A helical minibinder against toxin CcdB

Let's start with a leucine. It sits near the end of a helix in our target, toxin CcdB from Hyphomicrobium album, offering a greasy patch in a region crowded with arginines. Every structure and binding outcome we will look at comes from a model, and none has been measured.

Here is the target: MARRKSRGHRRLQQVRRRAWPTQRRVALLLMRQFDVFENPSDRTRTAIPLLLIVQHDRASETASVVVAGLAPLAKGKAMAKSRLYPVVRIASKDYVLLTPNMAAIPRTQLEKRVANVDSEDRRIIDAIDMLFTGV

And here is the starting binder, 79 residues long: NSEEKEKIQNKMRNIIEMLLRLFEKLIKESDDDDIEDLFREFGRLLIRLARAYQRGDPRRFSRIFEQAIKLLIKIRRRQ

That leucine is the target's L30. The binder's first helix runs past it and along the target's helix toward V15, while its second helix lies against target T22, R25, V26 and L29. Each variant is compared with the parent sequence, meaning the best design so far, and substitutions always refer to the binder.

We begin with R13V and Q54F, which compute as strongly negative for binding. In the parent, binder R13 lies against target L30 and R113, hydrogen bonds to the L30 backbone and forms a salt bridge with target D35. Binder Q54 makes a backbone hydrogen bond to target R32. The variant has no reliable placement. Valine lacks arginine's reach and charge, a plausible cause, though Q54F may contribute.

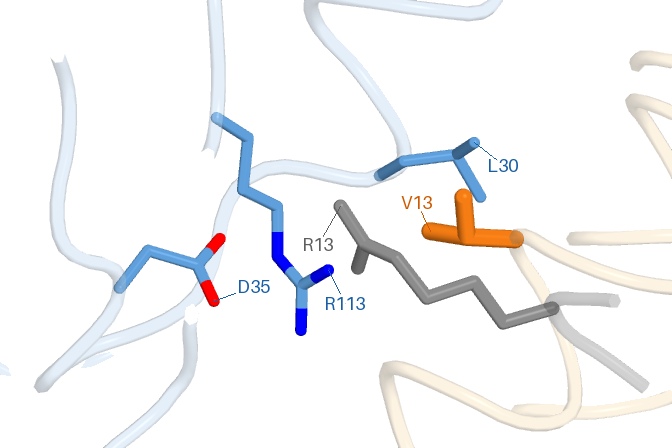
R13V, overlaid on the parent's pose near target L30, D35 and R113, with the old side chain gray, the new one orange and target residues blue. Dashes in these pictures mark polar contacts in a single prediction; only those that persist from model to model count as bonds in the text.

The variant with S30D, R51K and Y53H is predicted to be much less able to bind. Binder S30 is a loop residue with no lasting contact, but R51 rests on target L29, and Y53 covers target L30 and R32. The model cannot settle on a complex. Smaller side chains may cover these leucines poorly, but we cannot separate the substitutions.

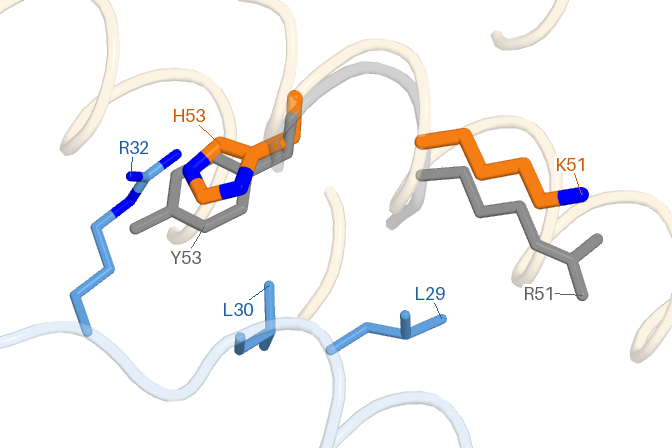
Y53H and R51K, overlaid on the parent's pose near target L29, L30 and R32.

With E24N and I47V, the binder is modelled to hold about as tightly as the parent. Asparagine keeps the hydrogen bond to target Q23, and valine still leans on target R25. Both positions seem to tolerate a shorter side chain that does the same job. The parent stays.

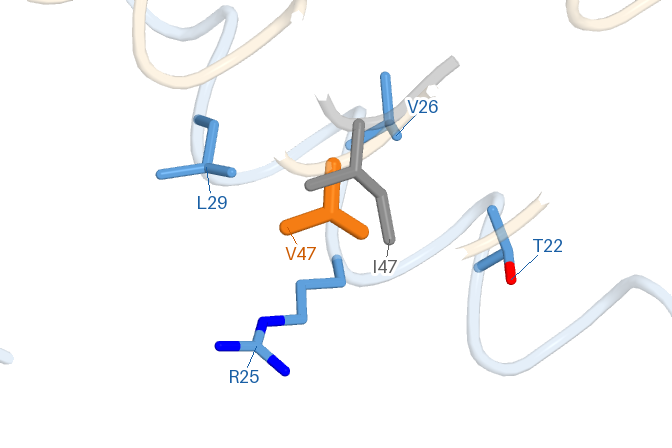
I47V beside target T22, R25, V26 and L29.

Given E6R and S30A, predicted binding drops sharply. Binder E6 sits near target D118, negative beside negative, so arginine looks reasonable there, and binder S30 has no steady partner. Yet no dependable pose emerges, and the contacts do not explain why.

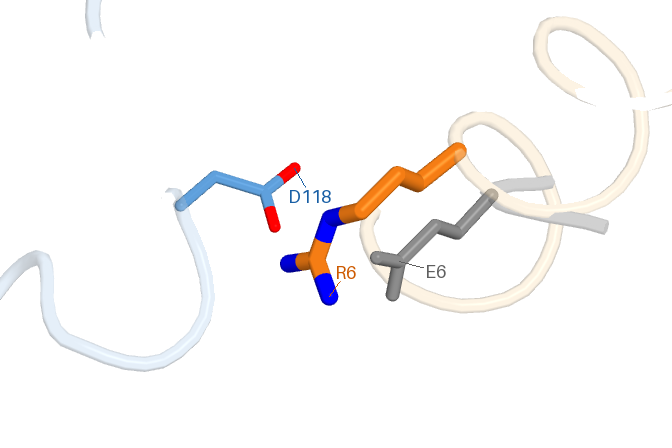
E6R, overlaid on the parent's pose near target D118.

I16E with F39W is expected to weaken the complex greatly. Binder I16 sits against target L30, while F39 makes no regular contact, and the variant finds no convincing pose. A carboxylate against a leucine is probably costly, though the larger tryptophan could also disturb the binder's own packing.

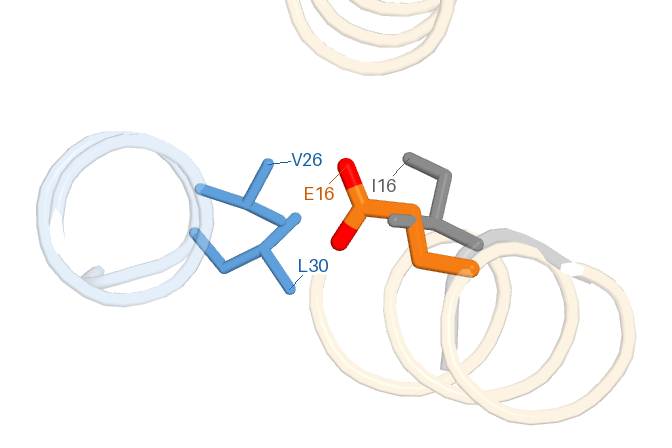
I16E, overlaid on the parent's pose near target V26 and L30.

R13E with F23L computes as strongly unfavorable for binding. The variant's placement is uncertain, so we reason from the parent. Glutamate would face target D35 with the same charge and could not donate arginine's hydrogen bond. Leucine would cover less of target A19 and T22 than phenylalanine does.

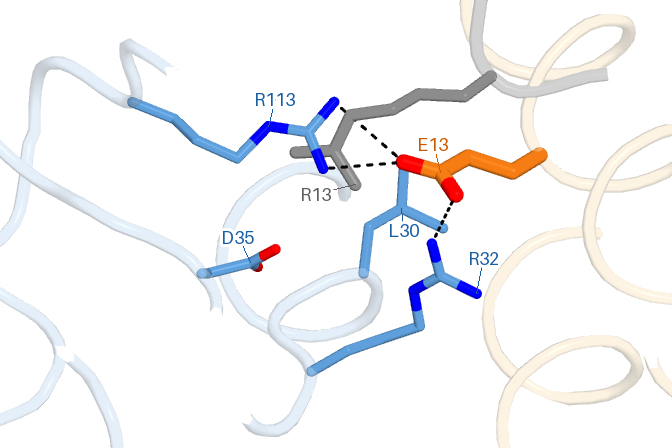
R13E beside target L30, R32, D35 and R113.

Pair R13E with E36P, and the model leaves the binder far less able to bind. Again there is no trustworthy pose. Besides reversing the charge at position 13, this variant removes the salt bridge from binder E36 to target R18 and puts proline in a helix. Any of these could matter.

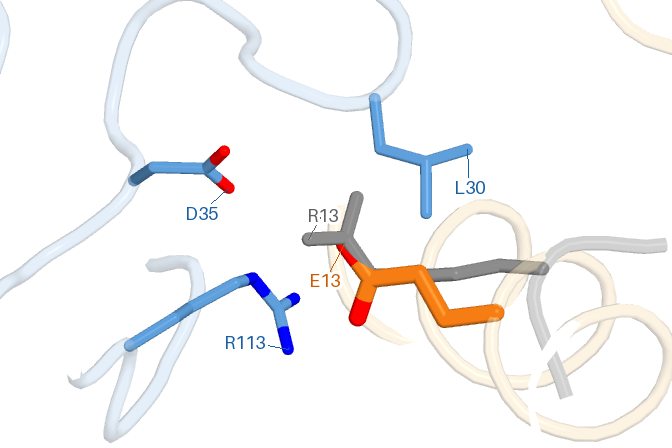
R13E, overlaid on the parent's pose near target L30, D35 and R113.

The N10R and G43A variant is predicted to bind more tightly than the parent. Binder N10 has no steady partner, whereas arginine just reaches the acidic target D118. At position 43, glycine only grazes target T22, and alanine's methyl group settles against it. Alanine also favors a helix. Either substitution may help, and both carry forward into the new parent sequence.

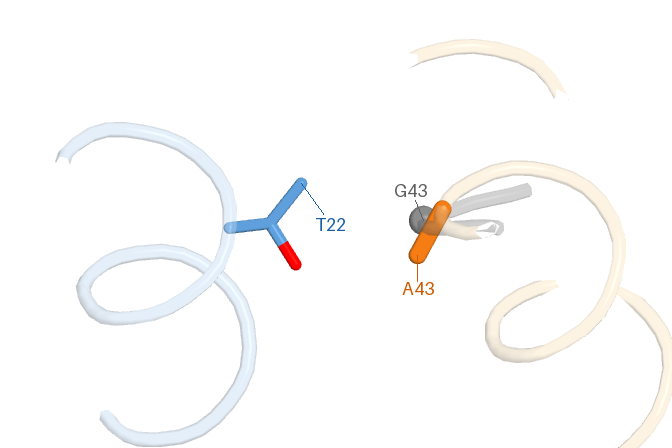
G43A beside target T22.

Given E6R and E36D, computed binding rises. Binder R6 lies against target D118 and forms a salt bridge with D121, replacing a like-charge encounter. The shorter D36 gives up glutamate's salt bridges to target R11 and R18 and rests on V15. Recall that E6R fared badly alongside S30A on the earlier parent, so its value may depend on its company. This variant becomes the parent.

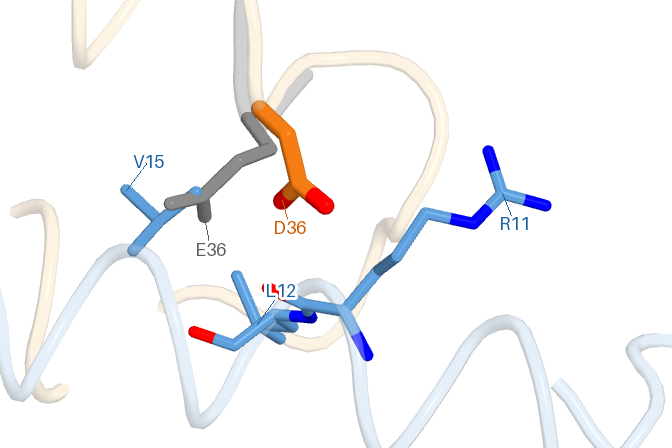
E36D near target R11, L12 and V15, with the old binder overlaid on the new pose.

E17Y with R40Q is expected to loosen the complex. Tyrosine reaches target L30 but gives up the salt bridge from binder E17 to target R113, and binder R13 no longer rests on L30. Glutamine removes the positive charge beside target R18 but hardly touches it. The losses around L30 and R113 may outweigh that relief.

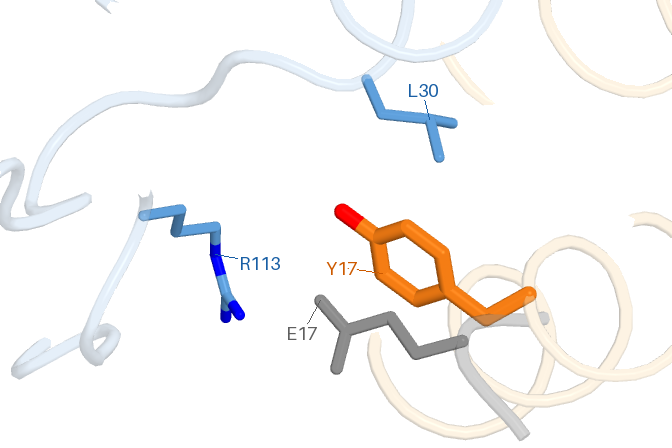
E17Y beside target L30 and R113.

R6Y with R10A computes as negative for binding. Tyrosine still lies against target D118 but loses the salt bridge to D121. Binder R10, which in this parent pairs with D118, becomes an alanine with no partner. The link from binder E17 to target R113 also goes. This acidic patch appears to want positive charge as well as contact.

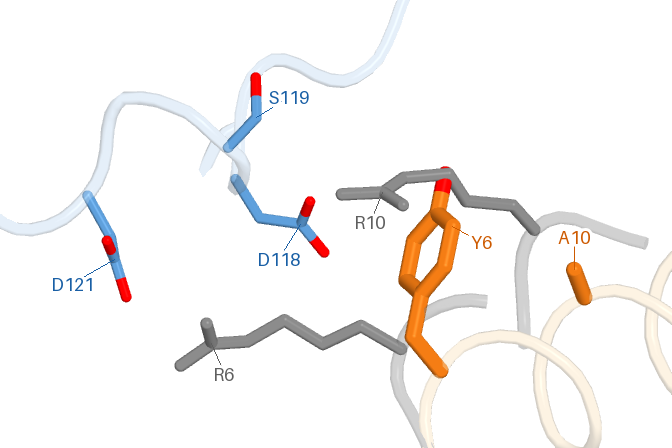
R6Y and R10A beside target D118, S119 and D121.

The R13E, S30W and A43Y variant is predicted to leave the binder much less able to bind. No credible pose is found. Along with the charge reversal near target D35, tyrosine may crowd target T22 where alanine fits, and tryptophan adds bulk to a loop that only brushes target L12.

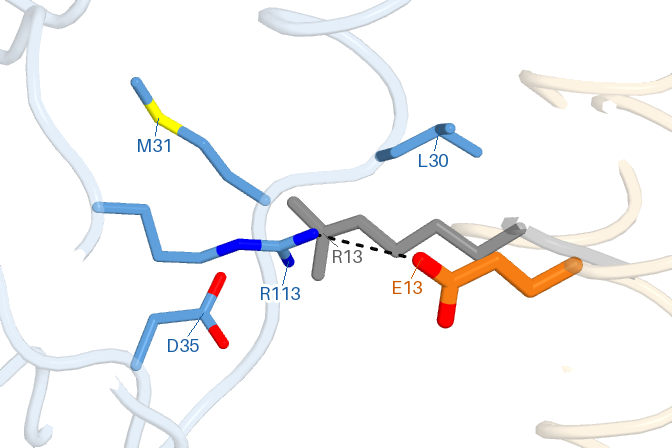
R13E beside target L30, M31, D35 and R113.

With R10P and K28M, the binder is modelled to hold less tightly than the parent. Proline loses the salt bridge to target D118 and may distort the first helix. Methionine loses only lysine's faint contact with target R16, so position 10 is the likelier cause.

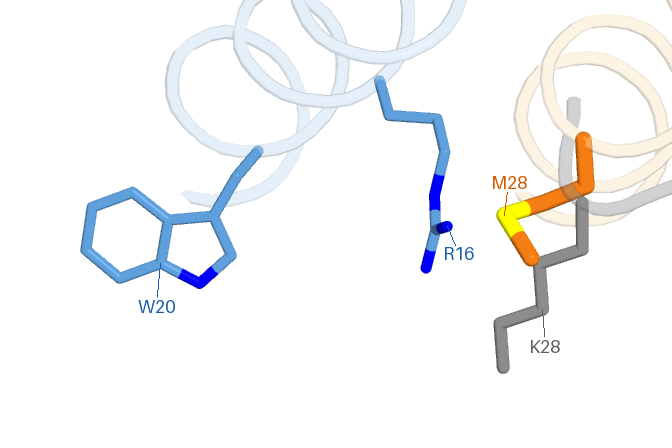
K28M near target R16 and W20.

Given R10P and D32S, predicted binding drops. Neither residue at binder position 32 makes steady contact. The salt bridge to target D118 disappears again, and so does the one between binder E17 and target R113. A similar result with a different companion adds to our suspicion of the proline.

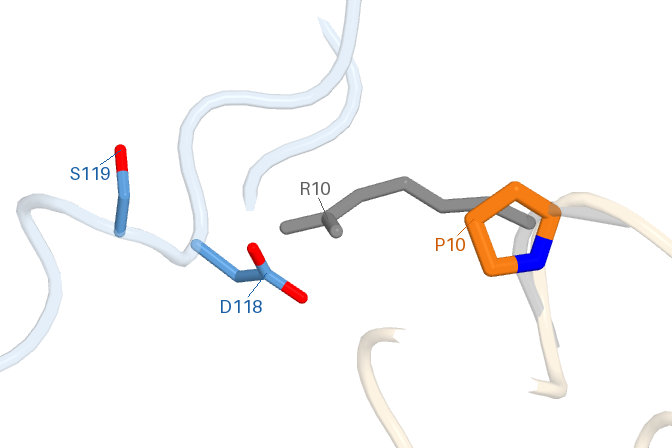
R10P beside target D118 and S119.

I27T with L46N is expected to weaken the complex. Binder I27 lies against target R16 and A19, but threonine only skims R16. Binder L46 rests on target T22, while asparagine leaves it and just brushes V26. These polar replacements probably give up useful nonpolar packing.

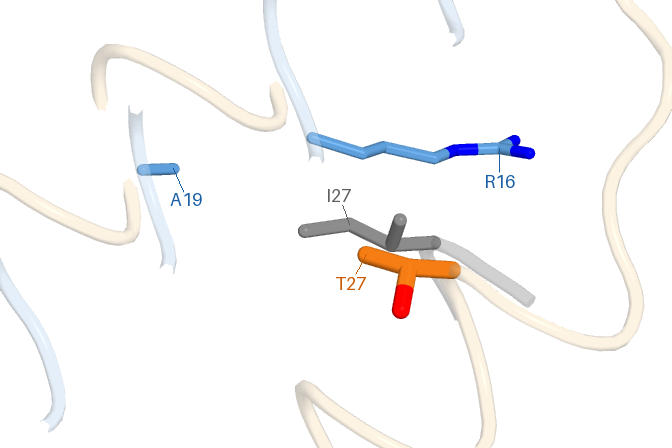
I27T beside target R16 and A19.

R40Y with Y53D computes as strongly negative for binding. The new contacts look attractive: binder Y40 lies on target V15 and R18, and D53 forms a salt bridge with target R32. But the ring at position 53 no longer covers target L30, and binder L46 comes away from target T22. A salt bridge may be poor payment for that packing, though we never see Y53D alone.

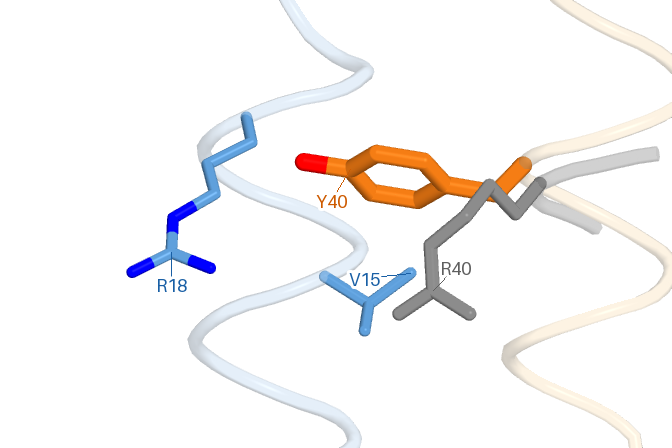
R40Y beside target V15 and R18.

The R13F and K28A variant is predicted to be less able to bind. Phenylalanine keeps the packing on target L30 and R113 but loses the backbone hydrogen bond and the salt bridge to D35. Binder E17 also parts from R113, while position 28 remains marginal. The decline is milder than in variants with valine or glutamate at position 13, suggesting that packing does part of arginine's job.

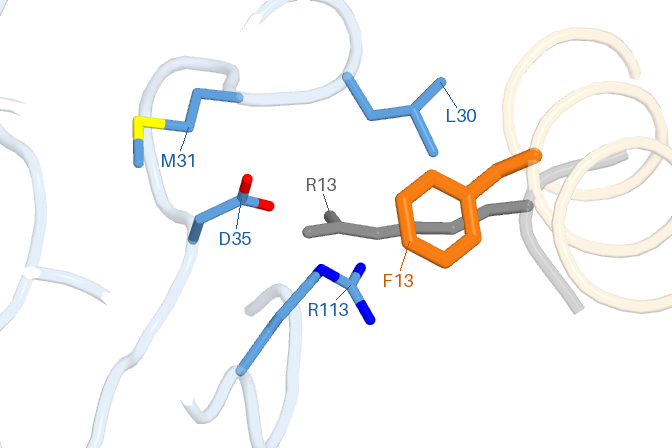
R13F beside target L30, M31, D35 and R113.

With R6E, R10A and E29Q, the binder is modelled to hold far less tightly than the parent. Its salt bridges to target D118, D121 and R113 vanish, and binder E6 puts negative charge back beside D118. Position 29 has no steady contact either way. The fall exceeds that of R6Y with R10A, which fits repulsion adding to lost attraction.

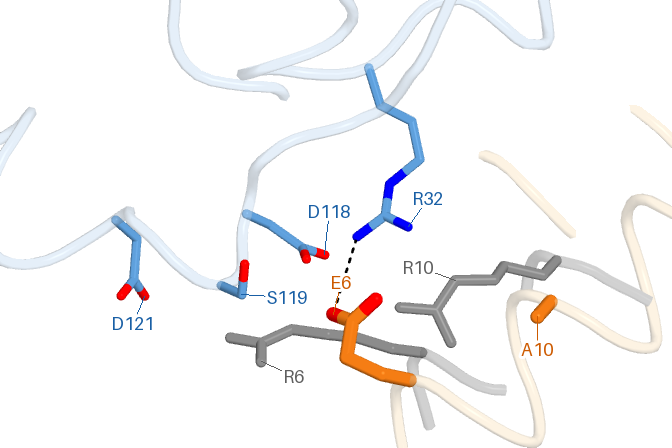
R6E and R10A with target R32, D118, S119 and D121.

Given Q9L, R40D and G56E, computed binding rises. Binder D40 turns a like-charge encounter with target R18 into a salt bridge, something neither glutamine nor tyrosine offers. Binder E56 reaches from a loop to pair with target R32, which position 9 still only grazes. The pose shifts, bringing binder F23 against target R18, E24 against A19, and I27 from R16 to Q14. Charge matching is a likely explanation, though the credit is shared. All three substitutions are kept.

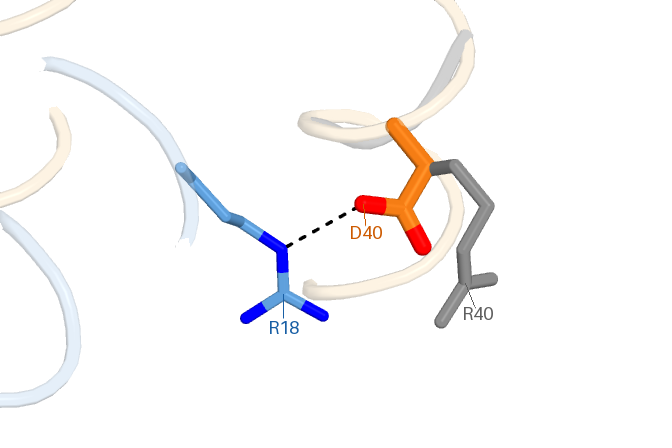
R40D beside target R18, with the old binder overlaid on the new pose.

That variant is our best design overall. It carries E6R, Q9L, N10R, E36D, R40D, G43A and G56E, has a confidently modelled interface, and is predicted to bind far better than the starting binder.

Here is its sequence: NSEEKRKILRKMRNIIEMLLRLFEKLIKESDDDDIDDLFDEFARLLIRLARAYQREDPRRFSRIFEQAIKLLIKIRRRQ

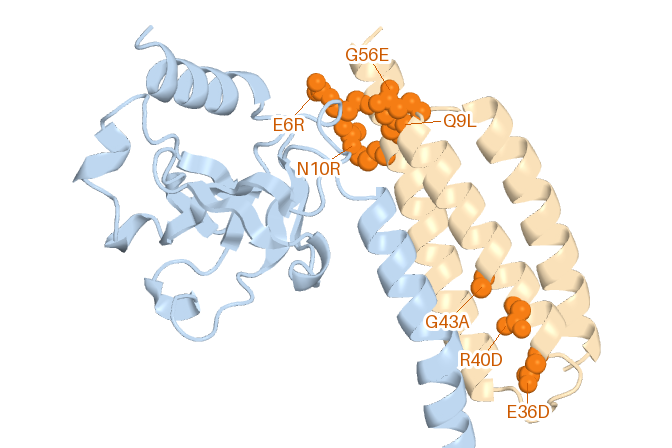
The whole final complex, with the target pale blue, the binder pale orange and side chains that differ from the start as orange spheres.

So what does this target want? The predictions favor a nonpolar center, with binder I16 and Y53 on target L30, and L20, F23, I27, L46 and A50 along the target helix. A small alanine suits position 43, against target T22. Binder position 13 favors arginine, which combines packing, a backbone hydrogen bond and a salt bridge to target D35. Positions 24 and 47 tolerate conservative shortening.

Around that center, the predictions favor matched charges. Arginines at binder positions 6 and 10 meet target D118 and D121. Acidic residues at binder positions 17, 36, 40 and 56 meet target R113, R18 and R32, while the binder's loop residues D31 and D33 pair with the target's R7, R10 and R11.

Remembering that these substitutions were all tried in combination, the predictions argue against acids facing the target's aspartates, polar replacements in the nonpolar center, prolines in the helices, and giving up the ring at position 53 to gain a salt bridge.